# What Makes a Better Binder for NapD?

The target is the chaperone NapD from Niveibacterium, and the binder is a small designed protein made of three helices.

Target sequence: MRIVGLVLRAKPMHLDAVCASLAALPGVELHVRDDSEGKLVVTVEDLPGHGTTETLTQVQLVPHLVCTTLAYEYADDATSDNPPDLSRASATPA

Starting binder sequence: SSPLRAKFIAIIKELLASDSKEEYKEIKEKLEELKEEVEKSDEPDAEKLAKIIQIFINYVEKLLN

A model of the two together, with the target as the first chain:
């Protein structure tokens, strides 16, 4: 099982729309919403047919996101011990 | 829903508002204590919540180092 933690940022006026878009993505769970700072803390979990890499791509396509910060990945599946490739997802923050 | 999840949410809100290594050290300790409490609980999602808490322990450790 692979779980990825993300901190997302959007303008406070767009948080409802961002949350709605995230709710449509399989394996995405919203844990914290901070309206004053426009921050969201979510996790992305492996599901059958919906791998974390595919879902992370969909998260980055959600409209109104200012930036996405990878908090950390947790993987405890003995068949897949490779960490995710972060070089493409770690764009310079705005 | 659960009191343990509410504690997690409160600690993460503190993390998001924090910007000093002193605060990150305190948050890490809180997360470690909560993880132990979750692991000892008999809730059906305890294992998953413990993994999620560990994600943010590791994140805070990166902020400290």
């Amino acid at each position: 099982m692979r779980i990825v933690g993300l901190v997302l940022r959007a303008k406070p006026m767009h948080l409802d729309a961002v949350c709605a878009s995230l709710a449509a993505l399989p394996g995405v769970e919203l844990h914290v919403r901070d309206d004053s700072e426009g921050k969201l803390v979510v996790t992305v979990e492996d599901l059958p047919g919906h791998g974390t890499t595919e879902t992370l791509t969909q998260v980055q396509l959600v409209p109104h996101l200012v930036c996405t910060t990878l908090a950390y990945e947790y993987a405890d599946d003995a068949t897949s011990d490779n960490p995710p490739d972060l070089s493409r997802a770690s764009a310079t923050p705005a | 829903s659960s009191p343990l999840r509410a504690k997690f949410i409160a600690i993460i809100k503190e993390l998001l508002a924090s910007d000093s290594k002193e605060e990150y050290k305190e948050i890490k300790e809180k997360l470690e204590e909560l993880k132990e409490e979750v692991e000892k609980s008999d809730e059906p999602d305890a294992e998953k919540l413990a993994k999620i808490i560990q994600i943010f322990i590791n994140y805070v450790e990166k902020l400290l180092n």

The structures here are computed, not measured, and so is every verdict on binding, which rests on how a structure prediction model judged the modelled interface.

## Helix 1 at Val32, helix 3 at Ala71

The starting design is the first running best. On its helix 1, Lys13 lies against the target's Val32. The mutation Lys13Arg keeps the positive charge but changes the group that carries it. Is the Lys13Arg mutant a poorer binder of the target than the running best?

Prediction: No, an equivalent binder. Arg13 still rests on the target's Val32, and its side chain adds a hydrogen bond to the backbone of the target's Arg33. That extra bond brings no predicted gain, perhaps because the charge and the main contact were already in place. The starting design remains the running best.

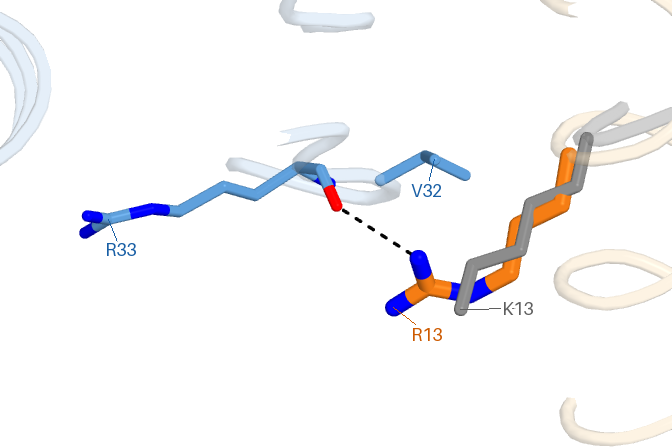
Close-up of Lys13Arg, with the old side chain in gray, the new one in orange and the target's Val32 and Arg33 in blue. Only one of the repeated predictions is pictured each time, with dashes for its possible hydrogen bonds; the description keeps to bonds found in a majority of the models.

On helix 3 of the binder, Tyr59 sits against the target's Ala71. The mutation Tyr59Ser replaces a large aromatic side chain with a very small polar one. In the computational model, does Tyr59Ser tighten or loosen the complex with the target?

Prediction: It loosens the complex. The model doesn't settle on a reliable placement for this mutant, so no new contacts can be described. A likely reason is that serine is too small to replace the bulk of the tyrosine ring. The mutation is dropped.

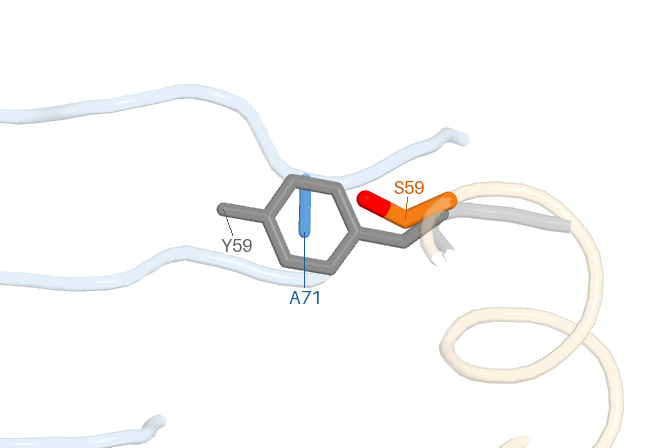
Close-up of Tyr59Ser, with the mutant laid onto the earlier design's pose and the target's Ala71 drawn.

Phe56, also on helix 3, covers the target's Val41 and Ala71. The mutation Phe56Val keeps the position hydrophobic but removes the ring. How does Phe56Val alter the way the binder recognises the target?

Prediction: Recognition worsens, and by a large margin. Once more the model gives no dependable pose, so there are no new contacts to read. Valine is much smaller than phenylalanine, and the lost bulk probably matters here. The running best is unchanged.

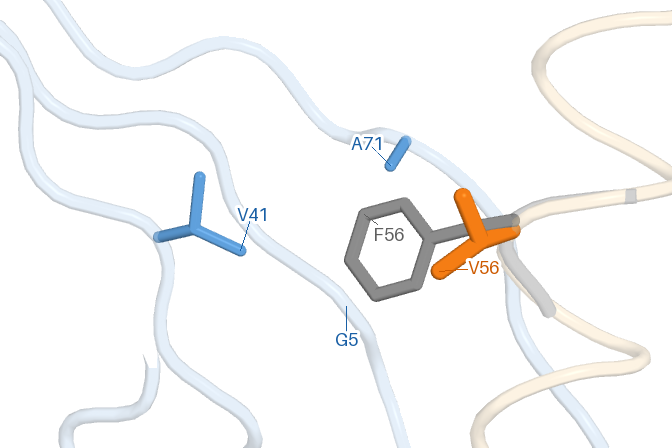
Close-up of Phe56Val, with the mutant laid onto the earlier design's pose and the target's Gly5, Val41 and Ala71 drawn.

Back on helix 1, the binder's Ile9 touches the target's Val32. The mutation Ile9Gln puts a polar side chain where a greasy one was. We are trying to decide which designs to keep, so may I ask whether the Ile9Gln mutant should bind the target worse than the running best?

Prediction: No, it should bind better. Gln9 makes the same contact as before, against the target's Val32, so the contacts alone don't explain the gain. What the result does suggest is that this spot has no strict need for a hydrophobic residue. Ile9Gln is carried forward, and the mutant becomes the running best.

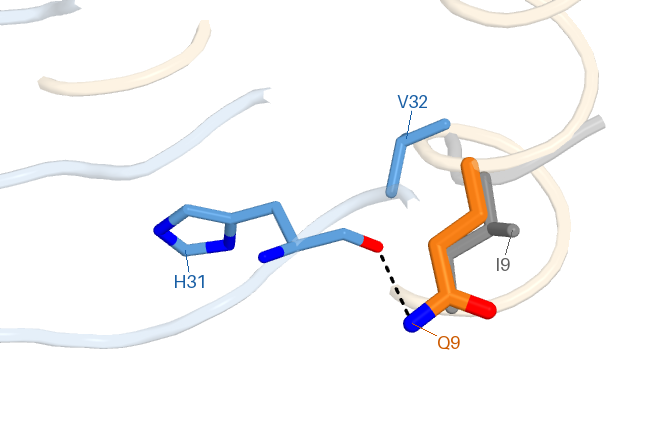
Close-up of Ile9Gln, with the target's His31 and Val32 drawn.

## Helix 3 along the target's strands

In the running best, Ile52 of the binder lies against the target's His31 and Thr43. The mutation Ile52Lys brings in a long, positively charged side chain. Is the Ile52Lys mutant a poorer binder than the running best?

Prediction: No, an equivalent binder. The contacts change even though the verdict doesn't: Lys52 reaches the target's Ile3 and forms salt bridges with its Glu29 and Glu45, while the binder's Lys51 now touches the target's Met1. The new charge pairing may roughly offset the hydrophobic contact that was lost. The running best stays as it was, with Ile52.

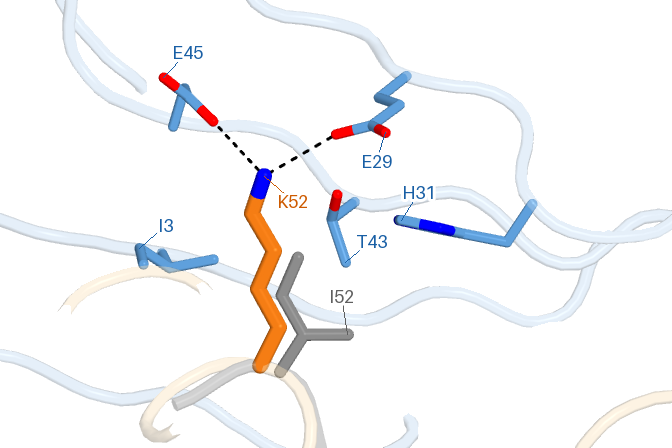
Close-up of Ile52Lys, with the target's Ile3, Glu29, His31, Thr43 and Glu45 drawn.

Asn58, further along helix 3, rests on the target's Tyr72. The mutation Asn58Lys swaps a short polar side chain for a longer, charged one. Does it tighten or loosen the modelled complex?

Prediction: It tightens the complex. Lys58 keeps the contact with the target's Tyr72, and elsewhere the side chain of the binder's Lys62 gains a hydrogen bond to the backbone of the target's Ala71. The longer lysine may simply cover the tyrosine better. Asn58Lys joins Ile9Gln in the new running best.

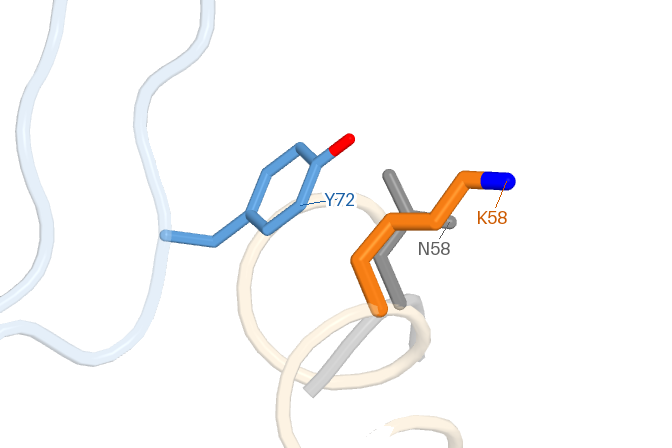
Close-up of Asn58Lys, with the target's Tyr72 drawn.

Phe56 comes up again, still set against the target's Val41 and Ala71. The mutation Phe56Leu keeps more bulk than valine would, but it still has no aromatic ring. How does it alter recognition of the target?

Prediction: Recognition worsens, again by a large margin, and the model finds no trustworthy pose. Since neither valine nor leucine is predicted to work here, the position seems to need the size or flat shape of the ring, not just a hydrophobic side chain. The mutation is not kept.

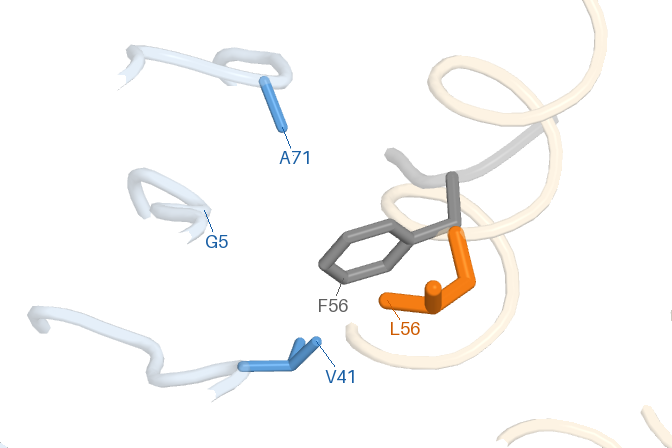
Close-up of Phe56Leu, with the target's Gly5, Val41 and Ala71 drawn.

## The helix 1 core and the far end of helix 3

Ile12 on the binder's helix 1 packs between the target's Val32 and Val41. The mutation Ile12Phe offers a larger, aromatic side chain to the same pair. Should this mutant bind the target worse than the running best?

Prediction: Yes, far worse than the reference. Phe12 still meets the target's Val32 and Val41, and the binder's Phe56 even gains a contact with the target's Gly5, so the list of contacts doesn't show what goes wrong. One possibility is that the ring is too bulky for the space. Ile12 stays.

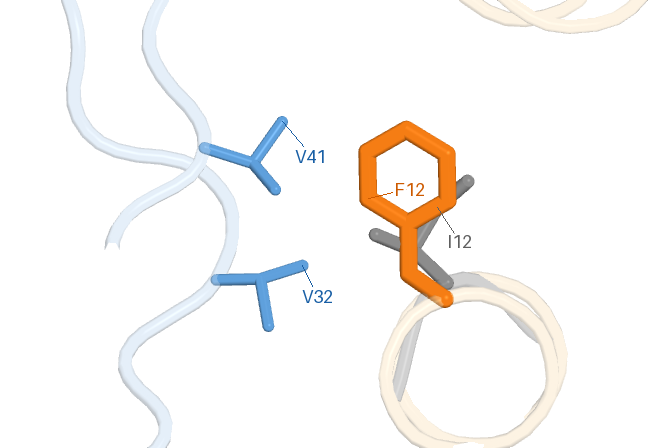
Close-up of Ile12Phe, with the target's Val32 and Val41 drawn.

In the running best, the binder's Tyr59 now touches the target's Val7 as well as Ala71. The mutation Tyr59Leu keeps a hydrophobic side chain but gives up the ring. Is the Tyr59Leu mutant a poorer binder than the running best?

Prediction: Yes, a poorer binder. Leu59 holds on to the target's Ala71 but loses Val7, and the hydrogen bond from the binder's Lys62 to the backbone of Ala71 disappears too. Leucine probably lacks the reach of the tyrosine ring. The running best is unchanged.

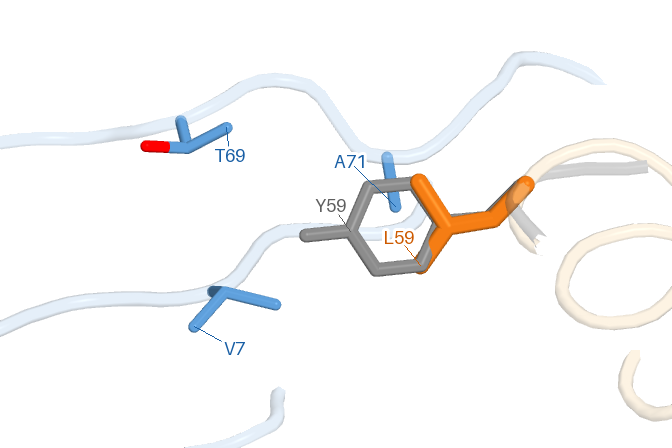
Close-up of Tyr59Leu, with the target's Val7, Thr69 and Ala71 drawn.

Gln54 is on helix 3 but makes no steady contact with the target. The mutation Gln54Phe places an aromatic ring there. In the computational model, does it tighten or loosen the complex?

Prediction: It tightens the complex, by a large margin. Phe54 packs against the target's Tyr72 and Tyr74, where glutamine had no lasting contact. An aromatic side chain is a natural partner for two tyrosines, which is the likely source of the gain. Gln54Phe is carried forward alongside Ile9Gln and Asn58Lys.

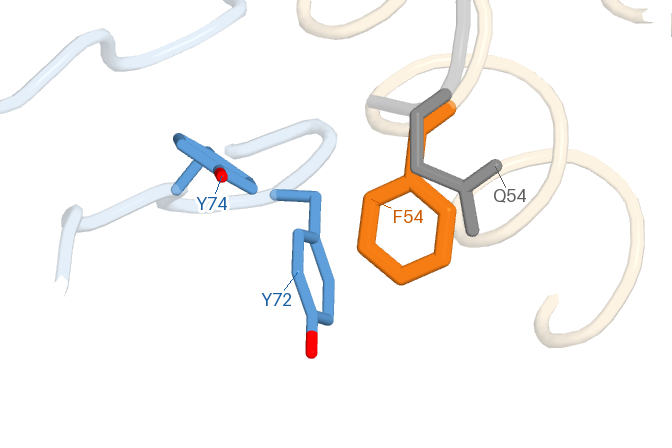
Close-up of Gln54Phe, with the target's Tyr72 and Tyr74 drawn.

## Charge on helix 3, and a look at helix 2

The binder's Lys48 forms a salt bridge with the target's Glu45. The mutation Lys48Asn leaves a polar side chain that is shorter and uncharged. How does this alter the way the binder recognises the target?

Prediction: Recognition worsens severely. The model offers no firm pose for the mutant, so its contacts can't be read. Asparagine cannot form a salt bridge with a glutamate, and losing that charge pairing is the plainest explanation. Lys48 is retained.

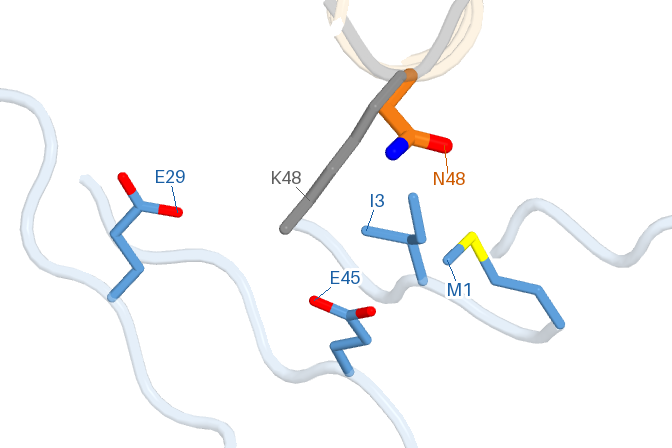
Close-up of Lys48Asn, with the mutant laid onto the earlier design's pose and the target's Met1, Ile3, Glu29 and Glu45 drawn.

Lys25 belongs to helix 2 and has no steady contact with the target. The mutation Lys25Arg exchanges one positively charged side chain for another. Should this mutant bind worse than the running best?

Prediction: No, about the same as the reference. Arg25 has no steady contact with the target either, so a neutral result is what one would expect. The running best stays as it was.

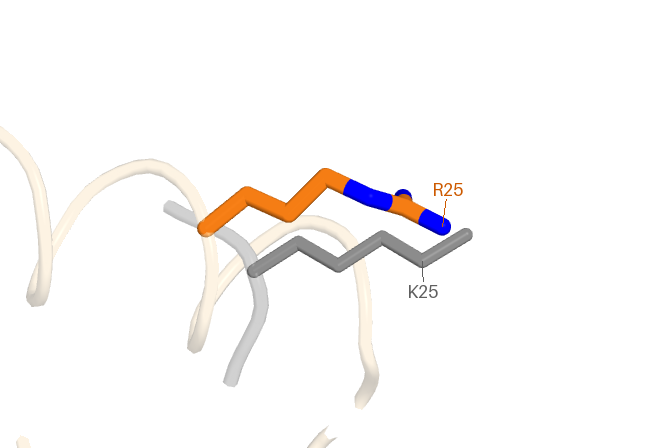
Close-up of Lys25Arg, where no target residue is close enough to be drawn.

## Helix 1 against Val32, Lys39 and Val41

Ile12 still sits against the target's Val32 and Val41. The mutation Ile12Leu changes the branching of the side chain but not its size or its greasy character. Is the Ile12Leu mutant a poorer binder than the running best?

Prediction: No, an equivalent binder. Leu12 makes the same two contacts, and the binder's Leu16 additionally touches the target's Val32. The two side chains are so alike that the model apparently treats them as interchangeable. Ile12 is kept, as there is no predicted gain.

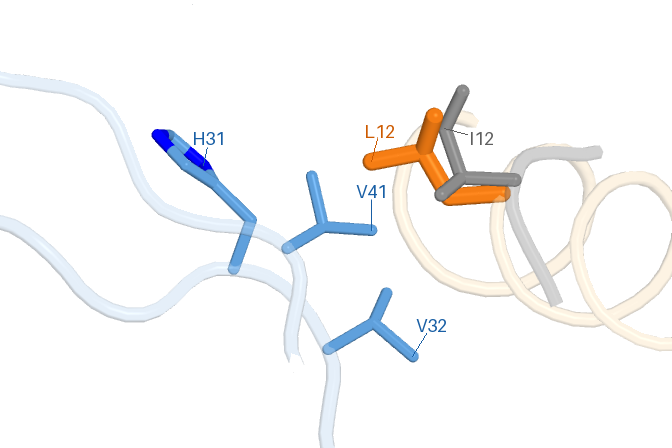
Close-up of Ile12Leu, with the target's His31, Val32 and Val41 drawn.

Tyr59 of the binder continues to cover the target's Val7 and Ala71. The mutation Tyr59Lys replaces its ring with a flexible, charged chain. Does it tighten or loosen the modelled complex?

Prediction: It loosens the complex badly. Lys59 keeps Ala71 but loses Val7. Two other binder lysines gain contacts, Lys13 with the target's Val32 and Lys51 with its Met1, yet these don't rescue the prediction. A charged side chain is probably a poor match for two small hydrophobic residues. Tyr59 remains.

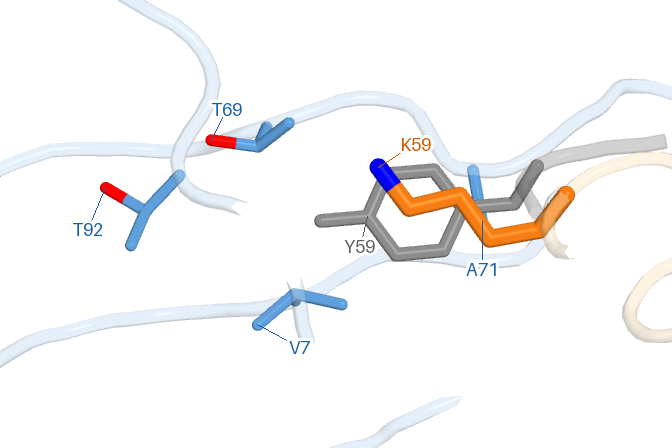
Close-up of Tyr59Lys, with the target's Val7, Thr69, Ala71 and Thr92 drawn.

Leu16 on helix 1 packs on the target's Lys39 and Val41, and its backbone forms a hydrogen bond with Lys39. The mutation Leu16Ser makes the side chain small and polar. How does it alter recognition?

Prediction: Recognition worsens. The backbone hydrogen bond to the target's Lys39 survives, and Ser16 gains both packing and a hydrogen bond with the target's Asp34. What goes missing is the packing on Lys39 and Val41, and the new polar contact doesn't seem to make up for it. The running best is unchanged.

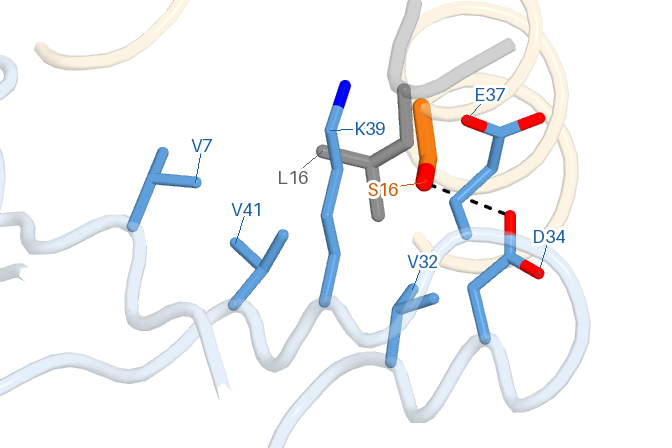
Close-up of Leu16Ser, with the target's Val7, Val32, Asp34, Glu37, Lys39 and Val41 drawn.

The mutation Leu16Gln tests the same place, and the same contacts with the target's Lys39 and Val41, using a polar side chain that is longer than serine. Should this mutant bind the target worse than the running best?

Prediction: Yes, far worse than the reference. Gln16 still packs on the target's Lys39 and Val41, but the backbone hydrogen bond to Lys39 is gone. A polar side chain may also sit uneasily against Val41. Leu16 stays.

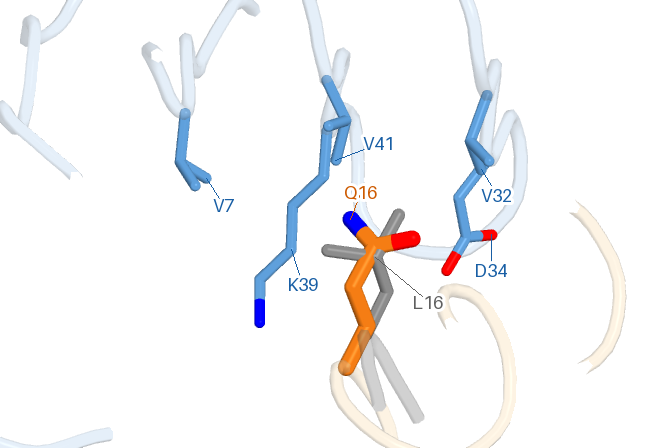
Close-up of Leu16Gln, with the target's Val7, Val32, Asp34, Lys39 and Val41 drawn.

## Tyr59 and its hydroxyl

Tyr59 still lies on the target's Val7 and Ala71. The mutation Tyr59Phe keeps the ring and removes only the hydroxyl. Is the Tyr59Phe mutant a poorer binder than the running best?

Prediction: No, an equivalent binder. Phe59 keeps both contacts, and the binder's Lys48 gains a salt bridge with the target's Glu29. It appears that the ring does the work at this position and the hydroxyl adds little. The running best stands.

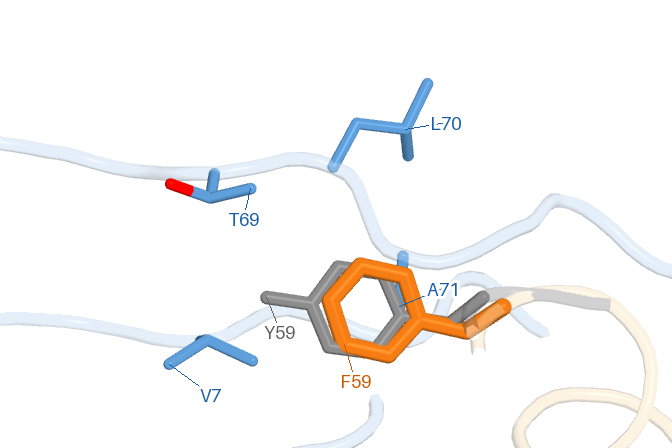
Close-up of Tyr59Phe, with the target's Val7, Thr69, Leu70 and Ala71 drawn.

## The final design

The overall best is the mutant Ile9Gln/Gln54Phe/Asn58Lys, which is predicted to bind far better than the starting design.

Final binder sequence: SSPLRAKFQAIIKELLASDSKEEYKEIKEKLEELKEEVEKSDEPDAEKLAKIIFIFIKYVEKLLN

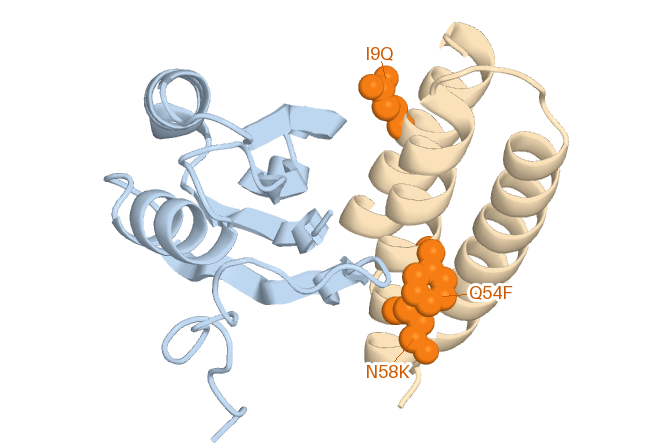
The whole final complex, with the target in pale blue, the binder in pale orange and the side chains that differ from the start as orange spheres.

## What this target wants from a binder

The predictions favor aromatic rings along helix 3. Position 56 wants phenylalanine over the target's Val41 and Ala71, and neither valine nor leucine replaces it. Position 59 wants a ring over Val7 and Ala71: tyrosine and phenylalanine are predicted to be equivalent, while serine, leucine and lysine all fall short. Phenylalanine at position 54, facing Tyr72 and Tyr74, brings the largest single predicted gain.

Helix 1 wants aliphatic side chains at its center. Isoleucine and leucine serve equally at position 12, against Val32 and Val41, but phenylalanine does not. Leucine suits position 16, by Lys39 and Val41, and polar replacements there are predicted to cost binding.

Positive charge helps where the target offers glutamates. Lysine at position 48 pairs with Glu45, and uncharged asparagine is a poor substitute. At position 52, lysine is predicted to do no better than isoleucine, so added charge isn't always a gain. Lysine at position 58, over Tyr72, is favored over asparagine.

Other places are more forgiving. Glutamine at position 9 is predicted to beat isoleucine, for reasons the contacts leave unclear, and swapping lysine for arginine changes little at position 13 or at position 25, which stays clear of the target. The things to avoid are losing a ring at 56 or 59, forcing one in at 12, placing a polar side chain at 16, and removing the charge at 48.